Interviewer: What is the target, and where does the binder sit?

Designer: It is a bacterial anti-sigma factor antagonist. The site spans two helices and their adjoining loops, a hydrophobic patch bordered by polar and charged residues. The structures and outcomes here are all computed predictions, untested by experiment.

Interviewer: The target sequence is: MRAPYLEEKLMQEKAKLSVEAEQGDKATILIVNGRVDGSSVGILENAVQEQINAGNKTLVFDFKDMSYISSAGLRALLIAARLTQKEGGKALFCALADHIAEIFEISGFNEILDIRATRTDALDAL

The starting minibinder, 93 residues long, is: QKLPLTPEEYAKLGELIEKARKEPNYAELFKKIYEKYKDELKIKEHINAQAYLLKKYYKSKGEEKELYTRAVRGVWQMVMLLVEVAAIEEAEQ

Computed backbone of the complex, before any changes:
Amino acid sequence: MRAPYLEEKLMQEKAKLSVEAEQGDKATILIVNGRVDGSSVGILENAVQEQINAGNKTLVFDFKDMSYISSAGLRALLIAARLTQKEGGKALFCALADHIAEIFEISGFNEILDIRATRTDALDAL
Amino acid sequence: QKLPLTPEEYAKLGELIEKARKEPNYAELFKKIYEKYKDELKIKEHINAQAYLLKKYYKSKGEEKELYTRAVRGVWQMVMLLVEVAAIEEAEQ
């Protein structure tokens, strides 16, 4: 497979998921839009690594517009939480849609990740 | 729908991992669990298993619903184990 074709296909997959970074006083807000699955999860992983590399070690993941997350996506969140902790920061997660929040609760993720109801709640906990 | 493991198998493996996590020597136990069950742990179809088990969870009640809750939790315990074994190996470098 030629590099131009692979790059173009990855760009098409990124169109199904976007992650935007907003710099705040206490944290970098990662706004996750769309579907996080095995084909798109690299976009999220890259966004996290870019922030760590830039020295932004406290991350707030805003999931208001995230419509789906797979096991690969949830694994990426666990890794992000550990990476921020390793760097002396922290990761908070917020604004889950109701059906996503139920998945987190059933799966036990609420016991492992710091989940807040809203972005404001997450920022207030810093 | 064909699952890589049965709901009972997911639940059982997940509970084994969960118990091991609470032990002081969890790192040794995780490696032992990984080696014993690595064929099961490496099955890529677990992504589809989560969706199937959640669908069953929503359509079930009573003891059946409890089984599917434990099975869904088991899928995630397996995912967390893989992440933690990788982290342990990295720290030992």

Does L54K push affinity up or down?

Designer: Down, by prediction. Leu54, in binder helix 3, rests against the target's Ile103, and with lysine the complex cannot be placed reliably. A charge probably suits that hydrophobic spot poorly. The start remains the parent sequence, meaning the best design so far.

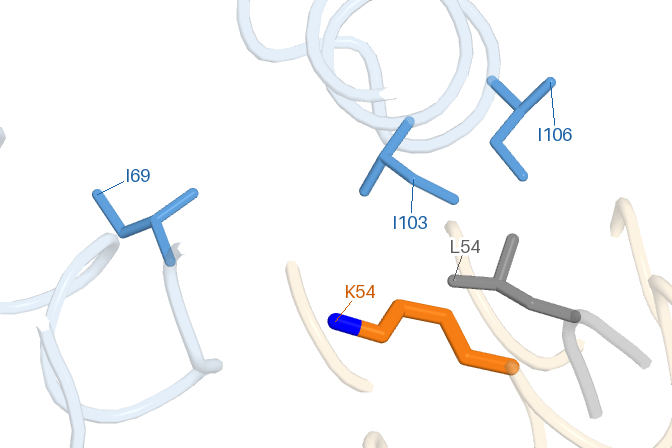
L54K, with the old side chain gray, the new one orange, and target Ile69, Ile103 and Ile106 blue. These views use one predicted model apiece and draw its polar contacts as dashes; the text counts only contacts that most of the models share.

Interviewer: What happens to binding with Q50Y and T69R together?

Designer: It is predicted to improve, and both join the parent sequence. In helix 3, Gln50 hydrogen-bonds to the backbone of target Ser71, whereas Tyr50 lies against target Ser71 and Leu74. In helix 4, Arg69 only grazes target Ile106, which Thr69 contacts well. The ring may fill space better, but neither substitution is isolated here.

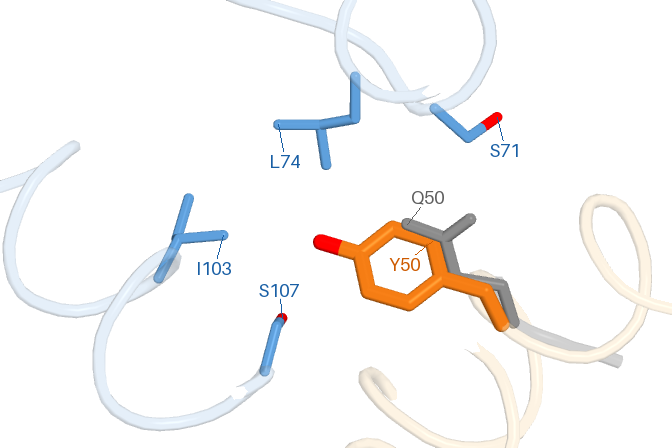
Q50Y near target Ser71, Leu74, Ile103 and Ser107, with the old binder overlaid on the new pose.

Interviewer: Imagine a variant differing from the parent sequence only by Y57F. How does it compare?

Designer: Predicted affinity is comparable, so Tyr57 stays. Either ring at this helix 3 position leans on target Ile106, suggesting the hydroxyl adds little.

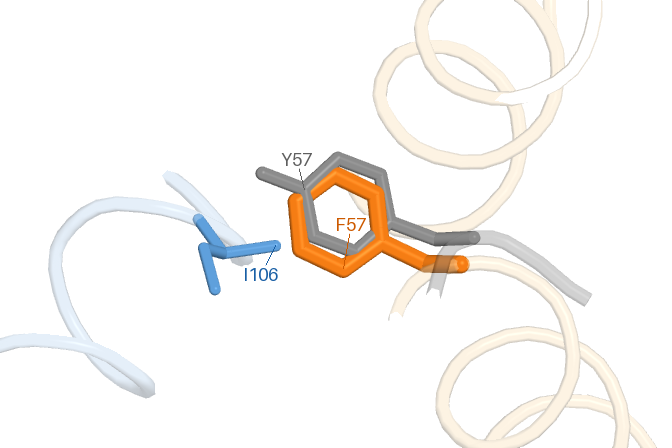
Y57F beside target Ile106.

Interviewer: Is E90D favourable or unfavourable?

Designer: Neither; it looks neutral in the model, and Glu90 stays. This helix 4 glutamate forms a salt bridge with target Lys86, which the shorter aspartate scarcely reaches. That bridge seems dispensable.

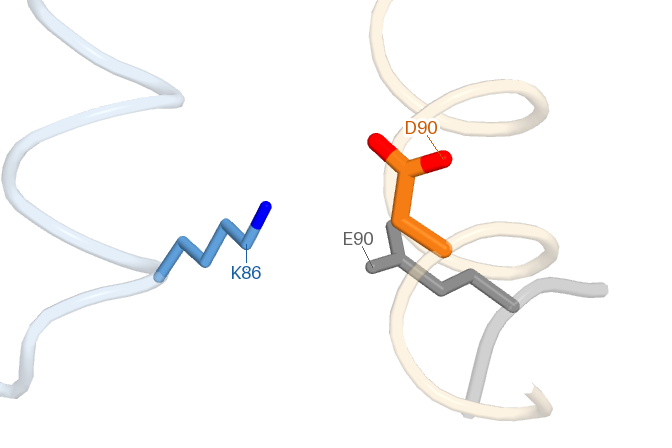
E90D beside target Lys86.

Interviewer: Which way does R73K move affinity?

Designer: Neither way, the prediction suggests, so Arg73 stays. From helix 4, both side chains contact target Ser107 and Gly108 and pair with its Glu111. Lysine apparently does the same job.

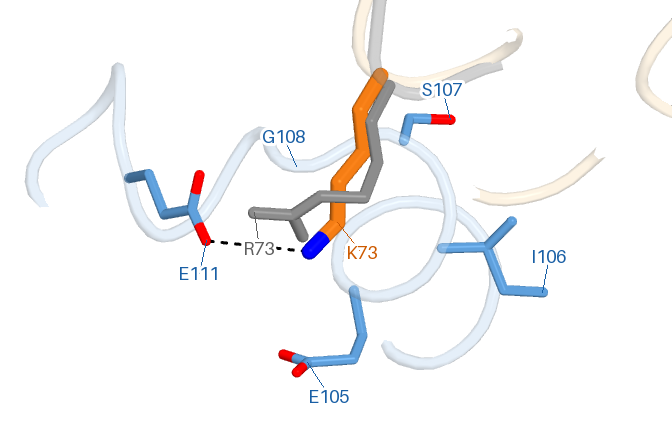
R73K with target Glu105, Ile106, Ser107, Gly108 and Glu111.

Interviewer: What happens if we go with I47D?

Designer: Predicted binding improves greatly, and Asp47 is carried forward. Ile47, in helix 3, sits against target Ser71 and Arg75. Aspartate instead hydrogen-bonds to the target backbone at Gly38, Ser71 and Ala72, and to the Ser70 and Ser71 side chains. A target helix begins here, and its exposed backbone NH groups probably welcome a carboxylate. Binder His46 also gains hydrogen bonds to Ser71.

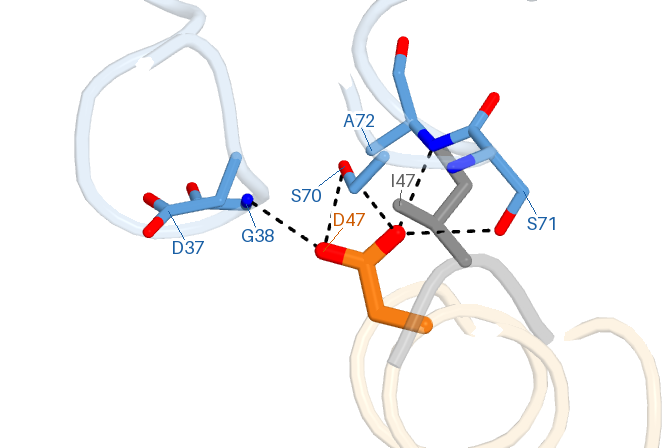
I47D with target Asp37, Gly38, Ser70, Ser71 and Ala72, the old binder overlaid on the new pose.

Interviewer: How would Y50N compare with that parent sequence?

Designer: Its computed affinity is lower, so Tyr50 stays. The ring now covers target Ser70 and Ser71, while asparagine just brushes Ser71. The smaller side chain probably leaves that surface poorly filled.

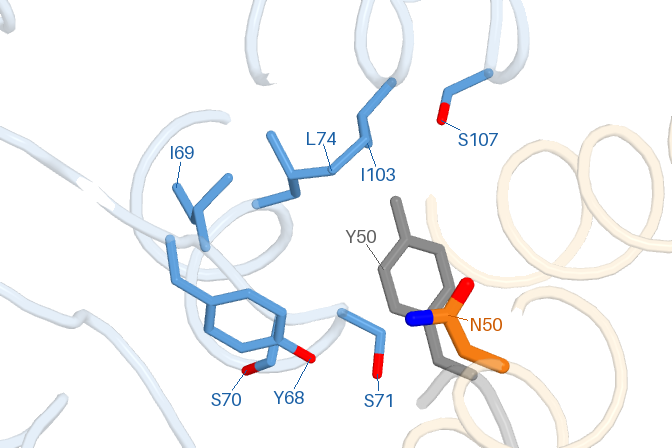
Y50N with target residues including Tyr68, Ser70, Ser71 and Ile103.

Interviewer: Does A87Y favour or disfavour binding?

Designer: It is predicted to be strongly unfavourable, so Ala87 stays in helix 4. Alanine hardly meets target Arg82, while tyrosine presses against it, but binder His46 loses its hold on target Ser71. The added bulk may disturb how the binder seats elsewhere.

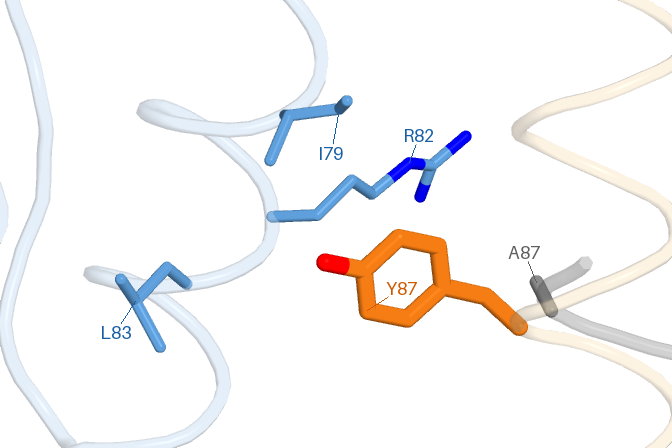
A87Y with target Ile79, Arg82 and Leu83.

Interviewer: Do R73S and V75T together send affinity up or down?

Designer: Far down, in the model, and neither is kept. Both lie in helix 4. Arg73 by now only skims target Ile106, Ser107 and Gly108, and serine skims the first two. Threonine loses Val75's faint contact with target Ser71, and binder His46 again lets go of that serine. The small local changes don't explain so large a drop, and I can't apportion it.

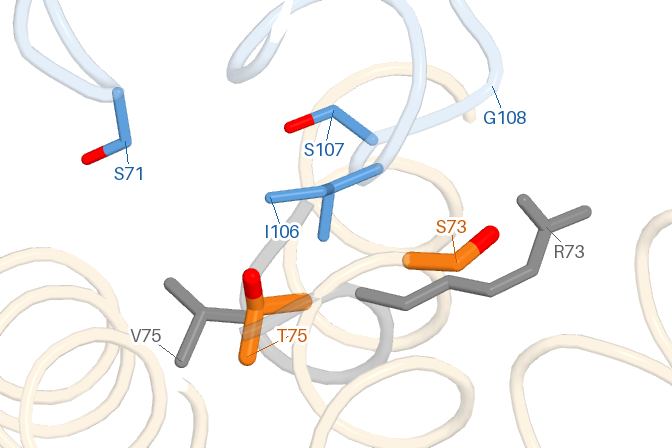
R73S and V75T with target Ser71, Ile106, Ser107 and Gly108.

Interviewer: What does P24K do to binding?

Designer: Nothing much, by prediction, so Pro24 stays. It lies in a binder loop where neither residue makes lasting contact with the target.

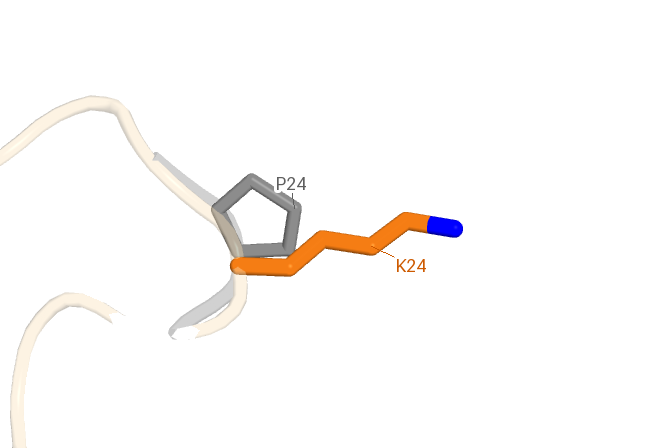
P24K, with no target residue near enough to draw.

Interviewer: Suppose H46L is the only substitution. How does affinity compare?

Designer: It is predicted to be higher, and Leu46 enters the parent sequence. His46, in helix 3, contacts target Ser71 and Ala72, hydrogen-bonding to Ser71 through both side chain and backbone. Leucine keeps only the backbone bond, and binder Asp47 and Tyr50 shed some contacts. However, binder Ile43 settles against target Ser71, Ala72 and Arg75, so the benefit may be indirect.

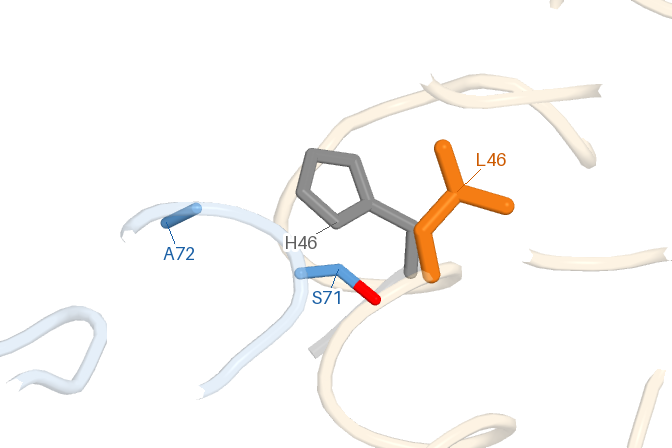
H46L beside target Ser71 and Ala72.

Interviewer: Is L46Y with A51I favourable or unfavourable?

Designer: Very unfavourable, as computed, so both helix 3 substitutions are dropped. Tyr46 trades the backbone bond to target Ser71 for packing there and a hydrogen bond to target Arg75. Ile51 loses alanine's slight contact with target Tyr68. Binder Ile43 comes away from the target, perhaps displaced by the ring, though either substitution could be responsible.

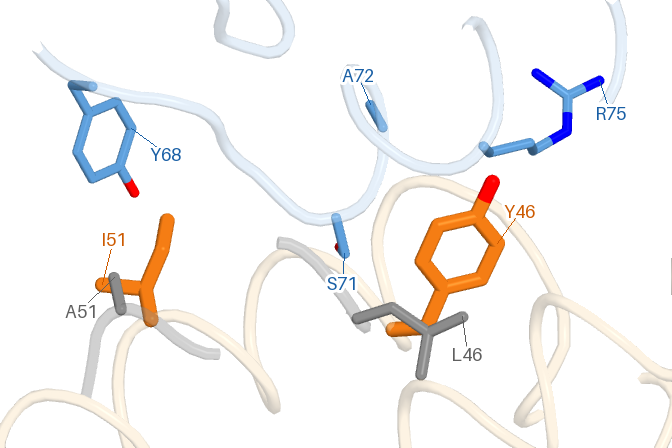
L46Y and A51I with target Tyr68, Ser71, Ala72 and Arg75.

Interviewer: In your view, does D47A raise or lower affinity?

Designer: It lowers predicted affinity sharply, so Asp47 stays. Alanine cannot make the carboxylate's hydrogen bonds to target Ser70 and the backbone of Ser71 and Ala72. Binder Ile43 and Leu46 lose contacts too, suggesting that aspartate anchors this whole stretch.

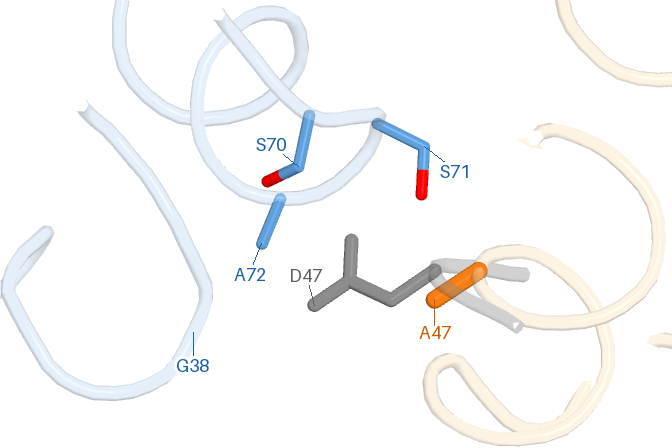
D47A with target Gly38, Ser70, Ser71 and Ala72.

Interviewer: What happens with Y57I?

Designer: Modelled binding improves, and Ile57 is kept. Tyr57 at this stage hydrogen-bonds to target Glu102 and lies against it and Ile106, whereas isoleucine has no persistent target contact. Binder Arg69 gains a salt bridge to Glu102, so removing the ring may free that glutamate for a charged partner.

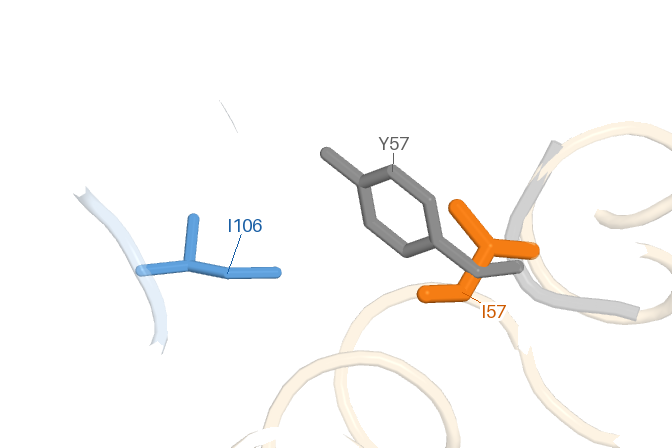
Y57I near target Ile106, with the old binder overlaid on the new pose.

Interviewer: Picture the parent sequence with I43W and D47L. How does it compare?

Designer: Its expected affinity is much lower, and neither is kept. In helix 3, Trp43 retains target Arg75 but loses Ile43's contacts with Ser71 and Ala72. Leu47 touches target Ser71 without aspartate's hydrogen bonds, and the binder shifts position. Given D47A, losing the carboxylate is a plausible cause, but tryptophan's share is unknown.

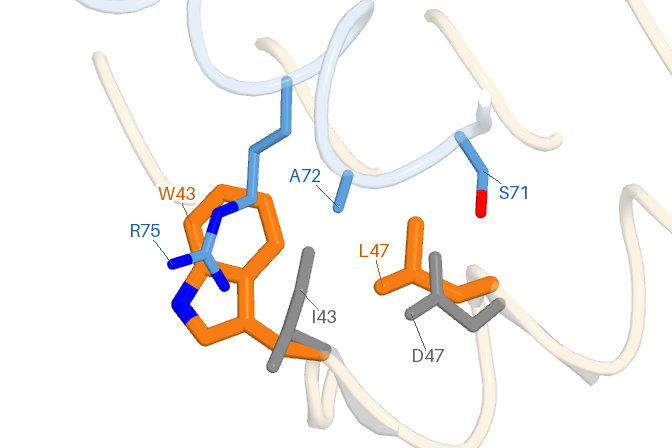
D47L and I43W with target Ser71, Ala72 and Arg75, the old binder overlaid on the new pose.

Interviewer: Would you call Y58R with A87G favourable or unfavourable?

Designer: Unfavourable, by prediction, so the parent sequence stands. Arg58, in helix 3, loses tyrosine's glancing contact with target His99. Ala87 now nestles against target Arg82, which glycine hardly reaches. Glycine also tends to destabilize helices, but the two substitutions' effects can't be separated.

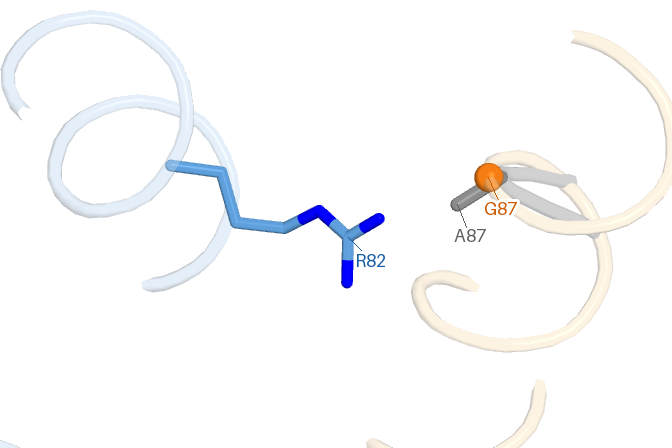
A87G beside target Arg82.

Interviewer: Which variant ranks highest overall?

Designer: The one carrying H46L, I47D, Q50Y, Y57I and T69R, with a confidently modelled interface and far better predicted binding than the start. Its sequence is: QKLPLTPEEYAKLGELIEKARKEPNYAELFKKIYEKYKDELKIKELDNAYAYLLKKIYKSKGEEKELYRRAVRGVWQMVMLLVEVAAIEEAEQ

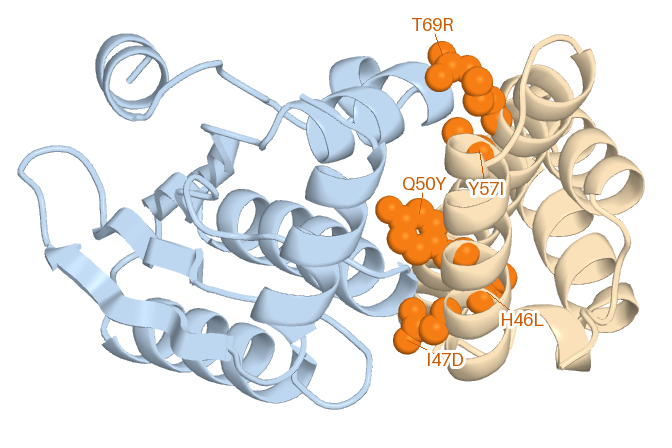
The whole final complex, target pale blue and binder pale orange, with side chains that differ from the start as orange spheres.

Interviewer: What does this target want from a binder?

Designer: The predictions most clearly favour aspartate at binder position 47, hydrogen-bonding where the target helix begins, around Ser70 to Ala72. Nearby they favour leucine at 46, with Ile43 packed against the target, and tyrosine at 50. Position 54 suits a hydrophobic side chain facing target Ile103, and isoleucine at 57 may let binder Arg69 pair with target Glu102.

Along binder helix 4, Trp76, Val79, Met80 and Val83 cover the hydrophobic patch around target Leu74, Leu78 and Phe109, while binder Glu84 pairs with target Arg82. No variant changes those positions, so their importance is inferred from contacts alone. Conservative swaps at binder positions 73 and 90 appear tolerated.

The predictions argue against a nonpolar residue at 47, a small amide at 50, lysine at 54 and a bulky ring at 87, even though that ring adds a contact of its own.